The target was a bacterial transposon-transfer assisting protein, or possibly one domain of it, and the binder was a nanobody.

Target sequence: MNTFTNDEINLMCIYTTGTKDGLTDALTAMREYLEPEETELRDLTDSVLEKLEALSDEDFAKLELFPDFDE

Starting nanobody, numbered sequentially rather than by an antibody scheme: QVQLQESGGGLVQAGGSLRLSCAASGYASSVSWYGWYRQAPGKEREFVAAINIYGYTRYADSVKGRFTISRDNAKNTVYLQMNSLKPEDTAVYYCAALTFLSLRKFHYWGQGTQVTVSS

Computed backbone of the complex, before any changes:
Amino acid sequence: MNTFTNDEINLMCIYTTGTKDGLTDALTAMREYLEPEETELRDLTDSVLEKLEALSDEDFAKLELFPDFDE
Amino acid sequence: QVQLQESGGGLVQAGGSLRLSCAASGYASSVSWYGWYRQAPGKEREFVAAINIYGYTRYADSVKGRFTISRDNAKNTVYLQMNSLKPEDTAVYYCAALTFLSLRKFHYWGQGTQVTVSS
Repeated sequence: MNTFTNDEINLMCIYTTGTKDGLTDALTAMREYLEPEETELRDLTDSVLEKLEALSDEDFAKLELFPDFDE
Repeated sequence: QVQLQESGGGLVQAGGSLRLSCAASGYASSVSWYGWYRQAPGKEREFVAAINIYGYTRYADSVKGRFTISRDNAKNTVYLQMNSLKPEDTAVYYCAALTFLSLRKFHYWGQGTQVTVSS
């Protein structure tokens, strides 16, 4: 419920501004520009937004969003 | 595809400063994160700093307060300002880039630029 998949973490890493609210705003804005056929990305984005809504700012800060350049 | 070319390395005395640049070409506007890594002889490559498209930054503990990463998205260029350099900062510095295409993560590396800090 409050765990993120690898795809969700990658999406969050792309859009993070360092705060939960900033990430939520960035994802919401991106979602509005998705083409109709981008259903996978839309569903993934909605999943992240739902999980973020349930997450405190304190717990968000603990996520340490950092992409692994080595794979 | 993204191609990365580092510049700005050289020889500097301890306590000195250098600024590294990394110019990205190809699909460079899609780069989500730039990073700097370094590798000293006989050691594993280690993380130095990273910055995403919004300017959110991460640093290795060993460089916090001395190094600053920045990016110019209009020029597809990332910089590493290195101050208060120490002999242990001597390494080949590599620029790295991450892109995400259809939720797939792709990474790219430059060829490296040598930084040598003399005591």

The site included the target's helical Asn10, Cys13, Ile14 and Tyr15, the loop from Thr16 to Gly18, and an aromatic, acidic tail from Leu65 to Glu71. All structures and binding outcomes here were computed, and none was measured. Each round mutated the incumbent, the best nanobody so far.

Round 1 tried p.His107Ser in CDR3, where histidine lay against target Phe69 and Glu71. Predicted affinity came out ahead of the starting design's, and the variant became the incumbent. Serine hydrogen-bonded to the Phe69 backbone, which its short side chain probably approached more easily. Binder Leu103 also gained contacts with target Asn10 and Leu11.

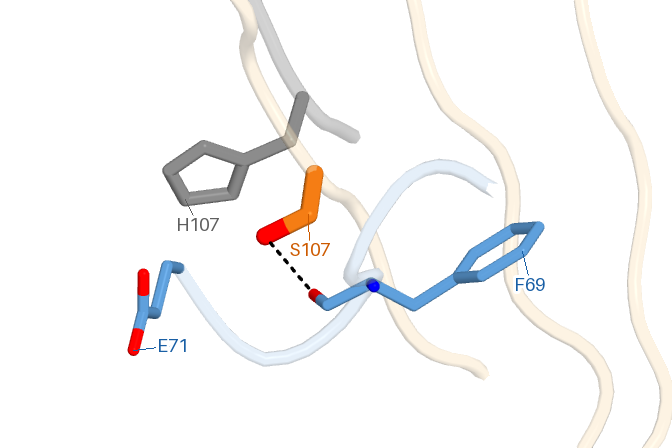
The p.His107Ser mutation, with the old side chain gray, the new one orange, and target Phe69 and Glu71 blue. Each close-up shows one of several predicted models, with close polar atoms joined by dashes; the text follows the consensus of the predictions, so the two can differ.

Round 2 combined p.Tyr54Asn and p.Arg58Phe in CDR2 with p.Ala96Ser and p.Phe100Trp in CDR3. On the target, Tyr54 had touched Tyr15 and Thr17, Arg58 met Phe66, Ala96 met Phe69, and Phe100 covered Asn10 and Ile14. Affinity was predicted to decrease, so the incumbent stayed. Asn54 traded target Tyr15 for a bond to the Thr16 backbone, and both new aromatics widened their contacts, but binder Leu103 lost its hydrogen bond to target Asn10. No single mutation could be blamed.

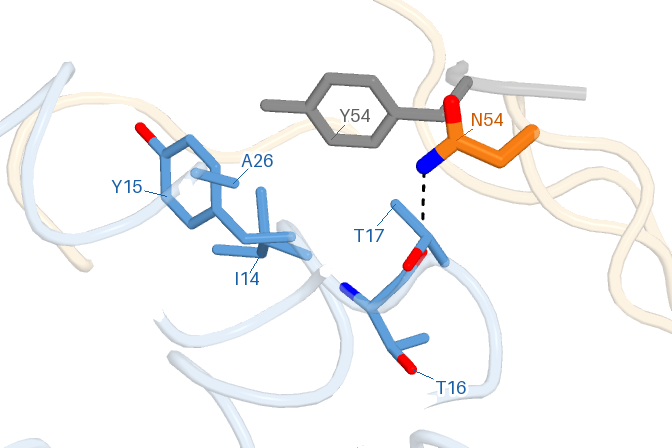
The p.Tyr54Asn mutation beside target Tyr15, Thr16 and Thr17.

Round 3 revisited three of those positions with p.Tyr54Leu, p.Arg58Asn and p.Phe100Tyr, adding p.Leu98Ile in CDR3, where leucine touched target Pro67 and Phe69. The variant won on predicted affinity, and all four mutations were carried forward. Each new residue kept its predecessor's partners, so the contacts did not explain the gain.

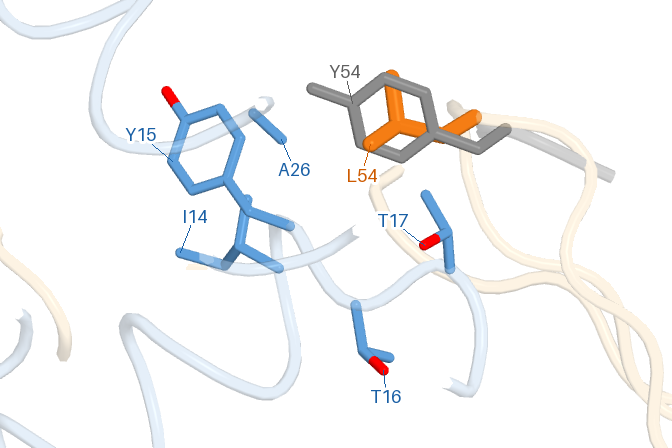
The p.Tyr54Leu mutation beside target Tyr15 and Thr17.

Round 4 placed p.Ser29Asp in CDR1, where serine had no lasting target contact. Computed affinity came out about even, and the incumbent stayed. Aspartate found no steady partner either, which probably made its charge unimportant.

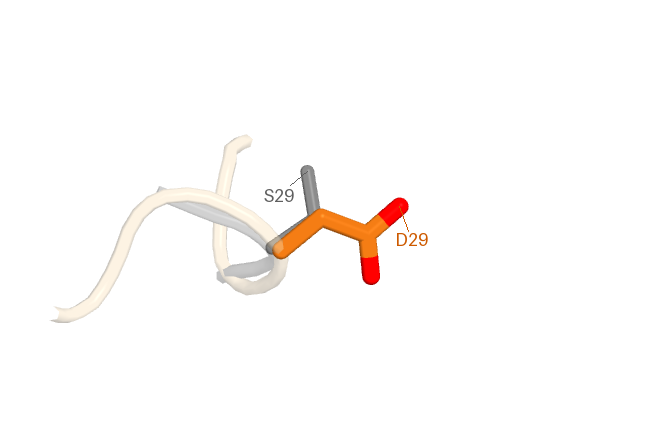
The p.Ser29Asp mutation, with no target residue near enough to draw.

Round 5 made p.Tyr56Gln in CDR2, replacing a ring that rested along target Thr16, Thr17 and Gly18. Affinity was expected to fall sharply, and tyrosine was kept. The variant could not be placed reliably on the target. A flexible, polar side chain may have been a poor substitute for a broad packing surface.

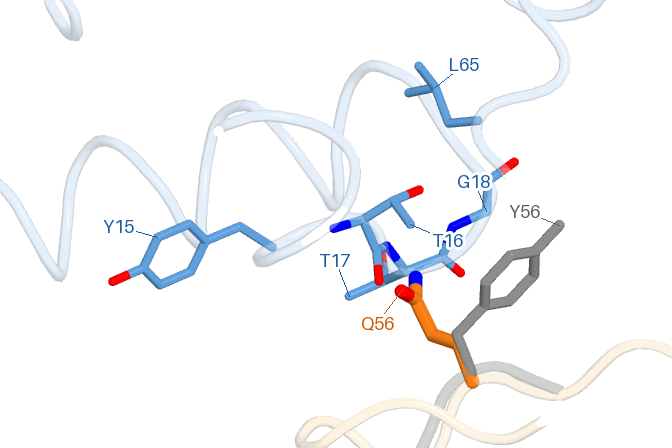
The p.Tyr56Gln variant laid onto the incumbent's pose, near target Thr16, Thr17 and Gly18.

Round 6 tested p.Ala97Phe in CDR3, where alanine only grazed target Phe69. The variant lost to the incumbent on modelled affinity. Phenylalanine also just grazed Phe69, leaving the loss unexplained by contacts, though its bulk may have disturbed the nanobody's own packing.

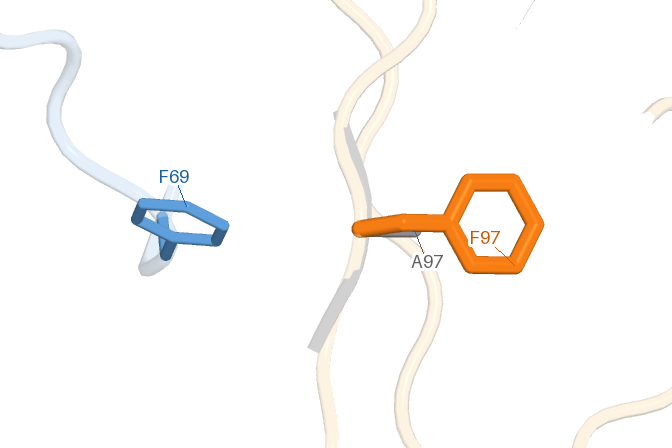
The p.Ala97Phe mutation near target Phe69.

Round 7 introduced p.Tyr100Arg, at the CDR3 ring covering target Asn10 and Ile14. Predicted affinity came out far behind the incumbent's. No trustworthy binding arrangement emerged, but a charged side chain plausibly suited the hydrophobic Ile14 less than a ring did.

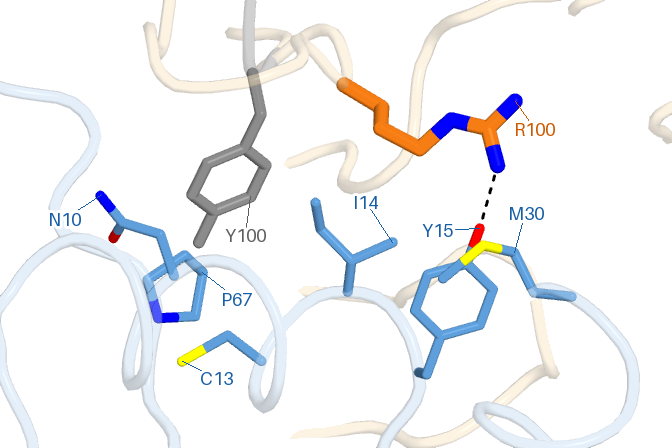
The p.Tyr100Arg mutation near target Asn10, Cys13 and Ile14.

Round 8 joined p.Ser32Asp in CDR1 with p.Tyr56Asn, p.Leu101Ile and p.Ser107Ala. Ser32 had brushed target Ile14, Tyr56 lined the target's Thr16 loop, Leu101 in CDR3 had no steady partner, and Ser107 bonded to target Phe69. Affinity was predicted to drop, and the set was discarded. Asn56 reached only target Thr17, and Ala107 lacked the hydroxyl for the backbone bond. Either loss could have contributed.

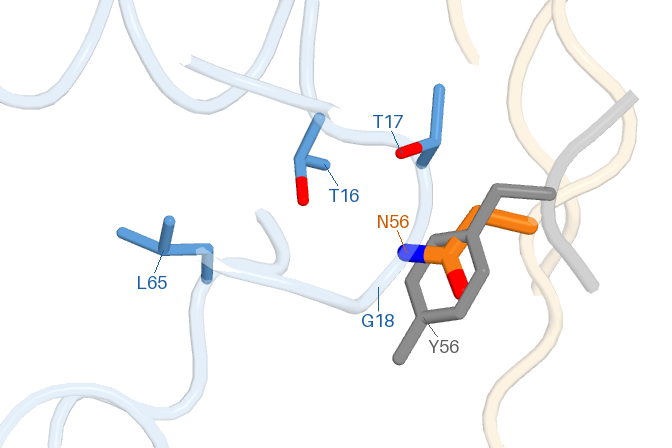
The p.Tyr56Asn mutation beside target Thr16, Thr17 and Gly18.

Round 9 returned to the tyrosine over target Asn10 and Ile14 with p.Tyr100Val. Against the incumbent, the variant lost heavily on predicted affinity. Valine held only Ile14, while binder Leu103 lost its contact with target Asp7 and its hydrogen bond to Asn10. Together with round 7, this suggested that position 100 needed an aromatic ring to span the helix surface.

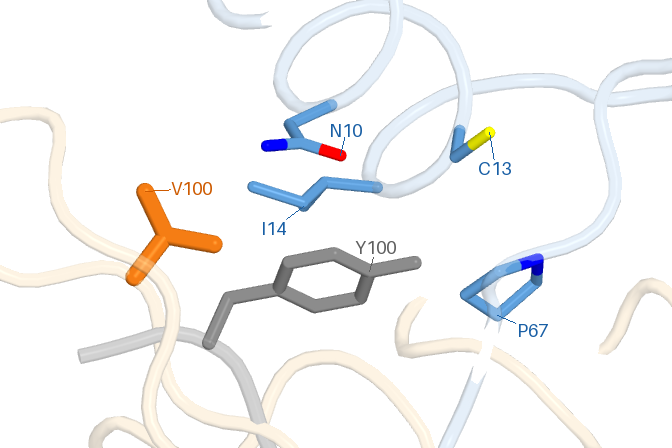
The p.Tyr100Val mutation near target Asn10 and Ile14.

Round 10 tried p.Asn52Thr in CDR2, where asparagine hydrogen-bonded to the backbone of target Thr16. Computed affinity fell far behind, and asparagine stayed. Threonine made no steady contact, perhaps because its hydroxyl could not reach as far as the amide.

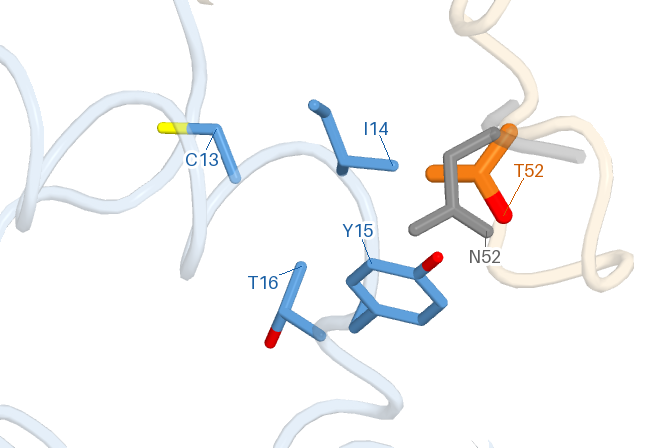
The p.Asn52Thr mutation beside target Cys13 through Thr16.

Round 11 made p.Trp33Val in CDR1. Tryptophan had bonded to the target's Cys13 backbone and lain against its Phe66, Pro67 and Phe69. Affinity was predicted to increase, and the variant became the incumbent. Valine touched target Ile14, Pro67 and Phe69, and binder Asn52 picked up a bond to the Cys13 backbone. Binder Ser32 and Ala50 settled against target Ile14 and Pro67, respectively. The smaller side chain may have let its neighbours fit more closely, outweighing the contacts lost.

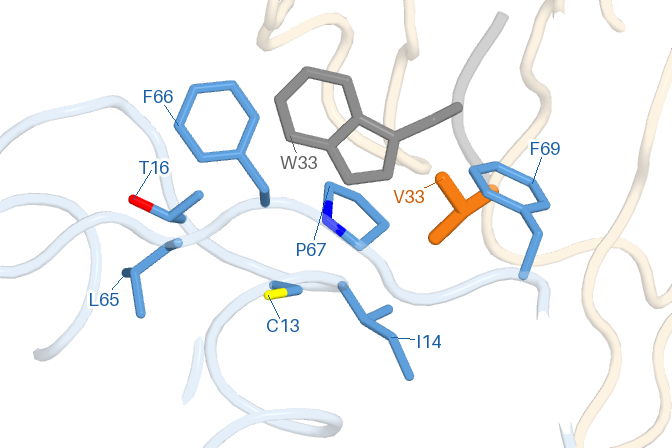
The p.Trp33Val mutation among target Cys13, Ile14, Phe66, Pro67 and Phe69.

Round 12 combined p.Val33Trp, p.Ile53Arg, p.Tyr56Leu and p.Phe106Thr. Val33 had the partners just described, Ile53 in CDR2 touched target Ile14 and Tyr15, Tyr56 lined the target's Thr16 loop, and Phe106 in CDR3 had no steady partner. The variant roughly tied on predicted affinity and was not kept. Trp33 regained its former contacts, Arg53 and Thr106 made no lasting ones, and Leu56 covered the loop plus target Phe66. Leucine thus seemed a possible stand-in for the ring, although opposing effects could have cancelled.

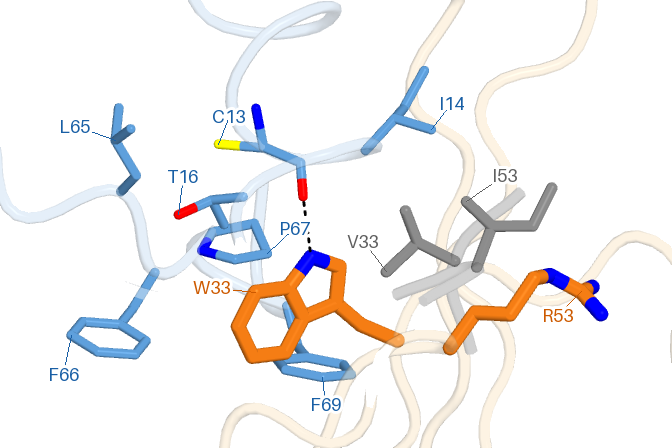
The p.Val33Trp and p.Ile53Arg mutations with target Cys13, Ile14, Pro67 and Phe69.

Round 13 tested p.Tyr34Lys in CDR1, where tyrosine made only glancing contact with target Phe69. Modelled affinity came out far behind the incumbent's, and the variant's placement was uncertain. So slight a contact hardly explained this, but the ring may have supported the nanobody's own structure.

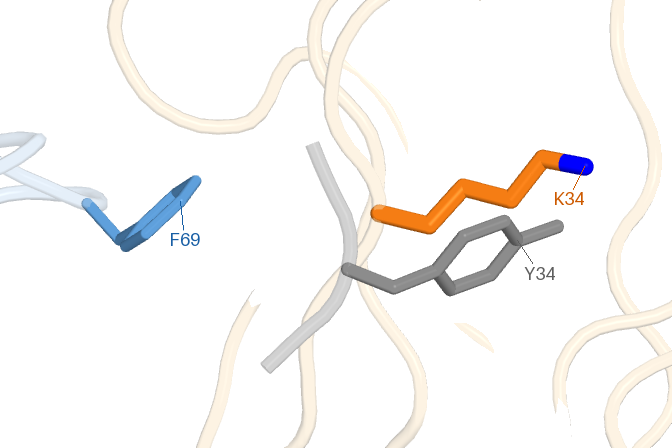
The p.Tyr34Lys mutation near target Phe69.

Round 14 introduced p.Ser32Tyr, at the CDR1 serine resting on target Ile14. Affinity was expected to stay about level, and serine remained. Tyrosine touched the same residue, suggesting that there was room for a ring but little for it to gain.

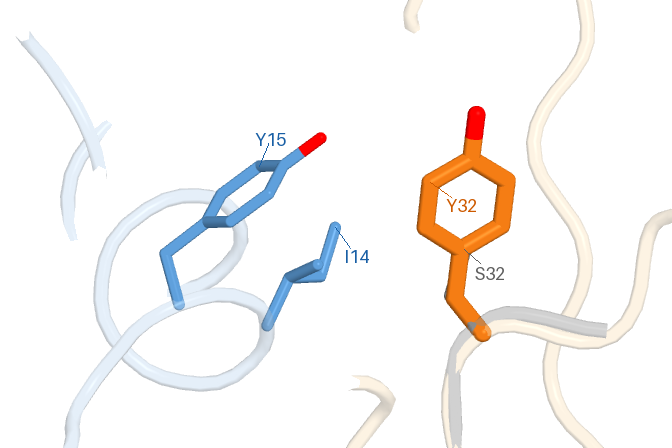
The p.Ser32Tyr mutation beside target Ile14 and Tyr15.

Round 15 restored a starting residue with p.Leu54Tyr, where leucine touched target Tyr15. The variant lost to the incumbent by a wide margin on predicted affinity. Tyrosine additionally reached target Thr17 and Ala26, but contacts shifted elsewhere, and binder Ala50 left target Phe69. The larger ring may have nudged the whole interface into a poorer fit.

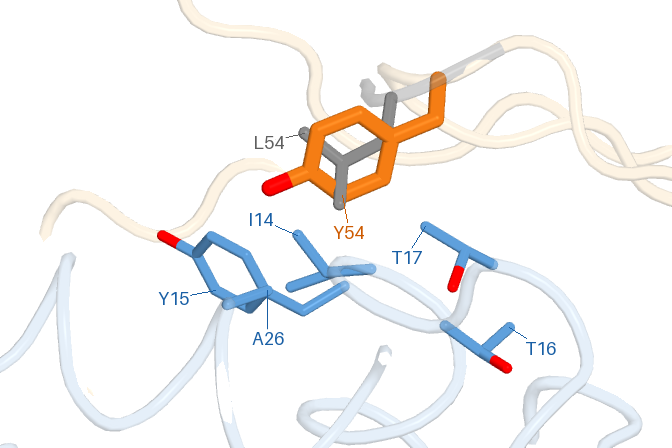
The p.Leu54Tyr mutation beside target Tyr15, Thr17 and Ala26.

Round 16 made p.Lys105Asn in CDR3. Lysine had formed a salt bridge with target Asp68 and hydrogen bonds to the target backbone at Asp68 and Asp70. Computed affinity came out far behind, and lysine was retained. The variant had no dependable modelled position, but asparagine presumably lacked both the charge and the reach to hold the acidic tail.

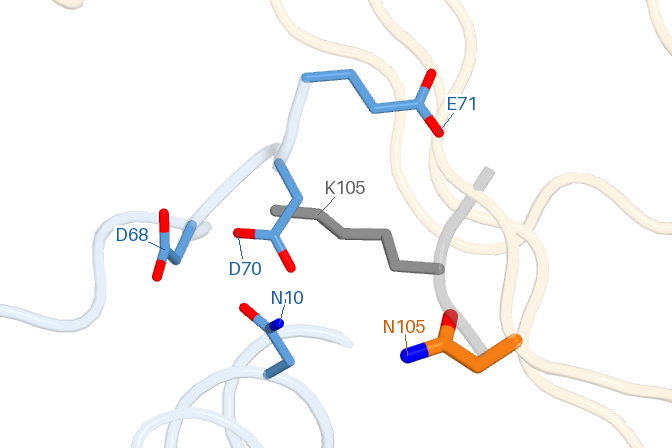
The p.Lys105Asn mutation near target Asp68, Asp70 and Glu71.

Round 17 tried p.Asn52Phe, at an asparagine that by then bonded to the backbone of target Cys13, Ile14 and Thr16. Affinity was predicted to decrease steeply, and the incumbent stayed. Phenylalanine leaned on target Thr16 and Pro67 but made none of those bonds. As with threonine, losing the amide was the likely cost.

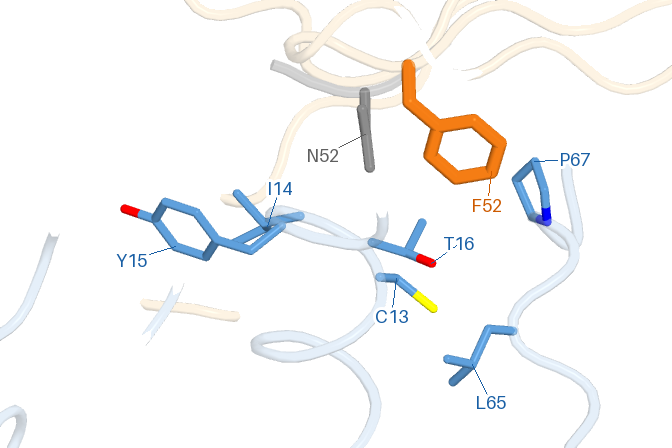
The p.Asn52Phe mutation among target Cys13, Ile14, Thr16 and Pro67.

The best design overall was the round 11 variant, predicted to bind far better than the start. It carried p.Trp33Val, p.Tyr54Leu, p.Arg58Asn, p.Leu98Ile, p.Phe100Tyr and p.His107Ser.

Final sequence: QVQLQESGGGLVQAGGSLRLSCAASGYASSVSVYGWYRQAPGKEREFVAAINILGYTNYADSVKGRFTISRDNAKNTVYLQMNSLKPEDTAVYYCAAITYLSLRKFSYWGQGTQVTVSS

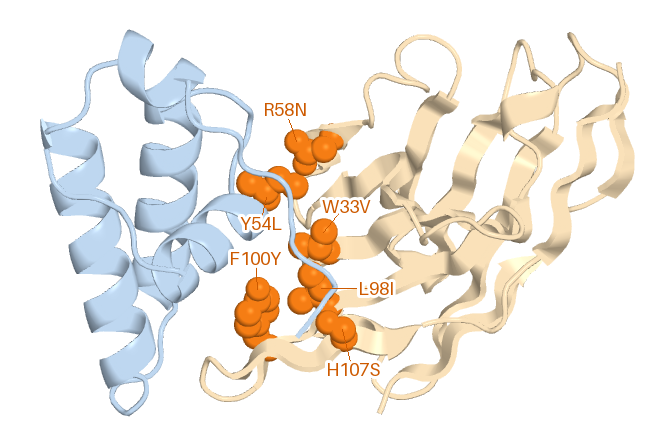
The final complex, with the target pale blue, the binder pale orange, and side chains that differ from the start as orange spheres.

At the target's tail, the predictions favored a hydrophobic surround for Phe69, supplied by binder Val33, Tyr37, Ala50, Ala96, Ile98 and Trp109, with compact valine preferred to tryptophan at 33. Positive side chains met the tail's acids, binder Lys105 pairing with Asp68 and the unmutated Arg45 with Asp70, while a small hydroxyl at binder position 107 bonded to the backbone. Along the target's helix and adjoining loop, they favored a binder with asparagine at 52 for backbone hydrogen bonds, leucine rather than tyrosine at 54, a broad packing residue such as tyrosine at 56, and an aromatic ring at 100.

Binder positions 29 and 32 tolerated the single mutations tried without predicted benefit. The predictions argued against amides at 56, a bulky ring at 97, lysine at 34, and giving up the amide at 52, the ring at 100 or the long positive side chain at 105.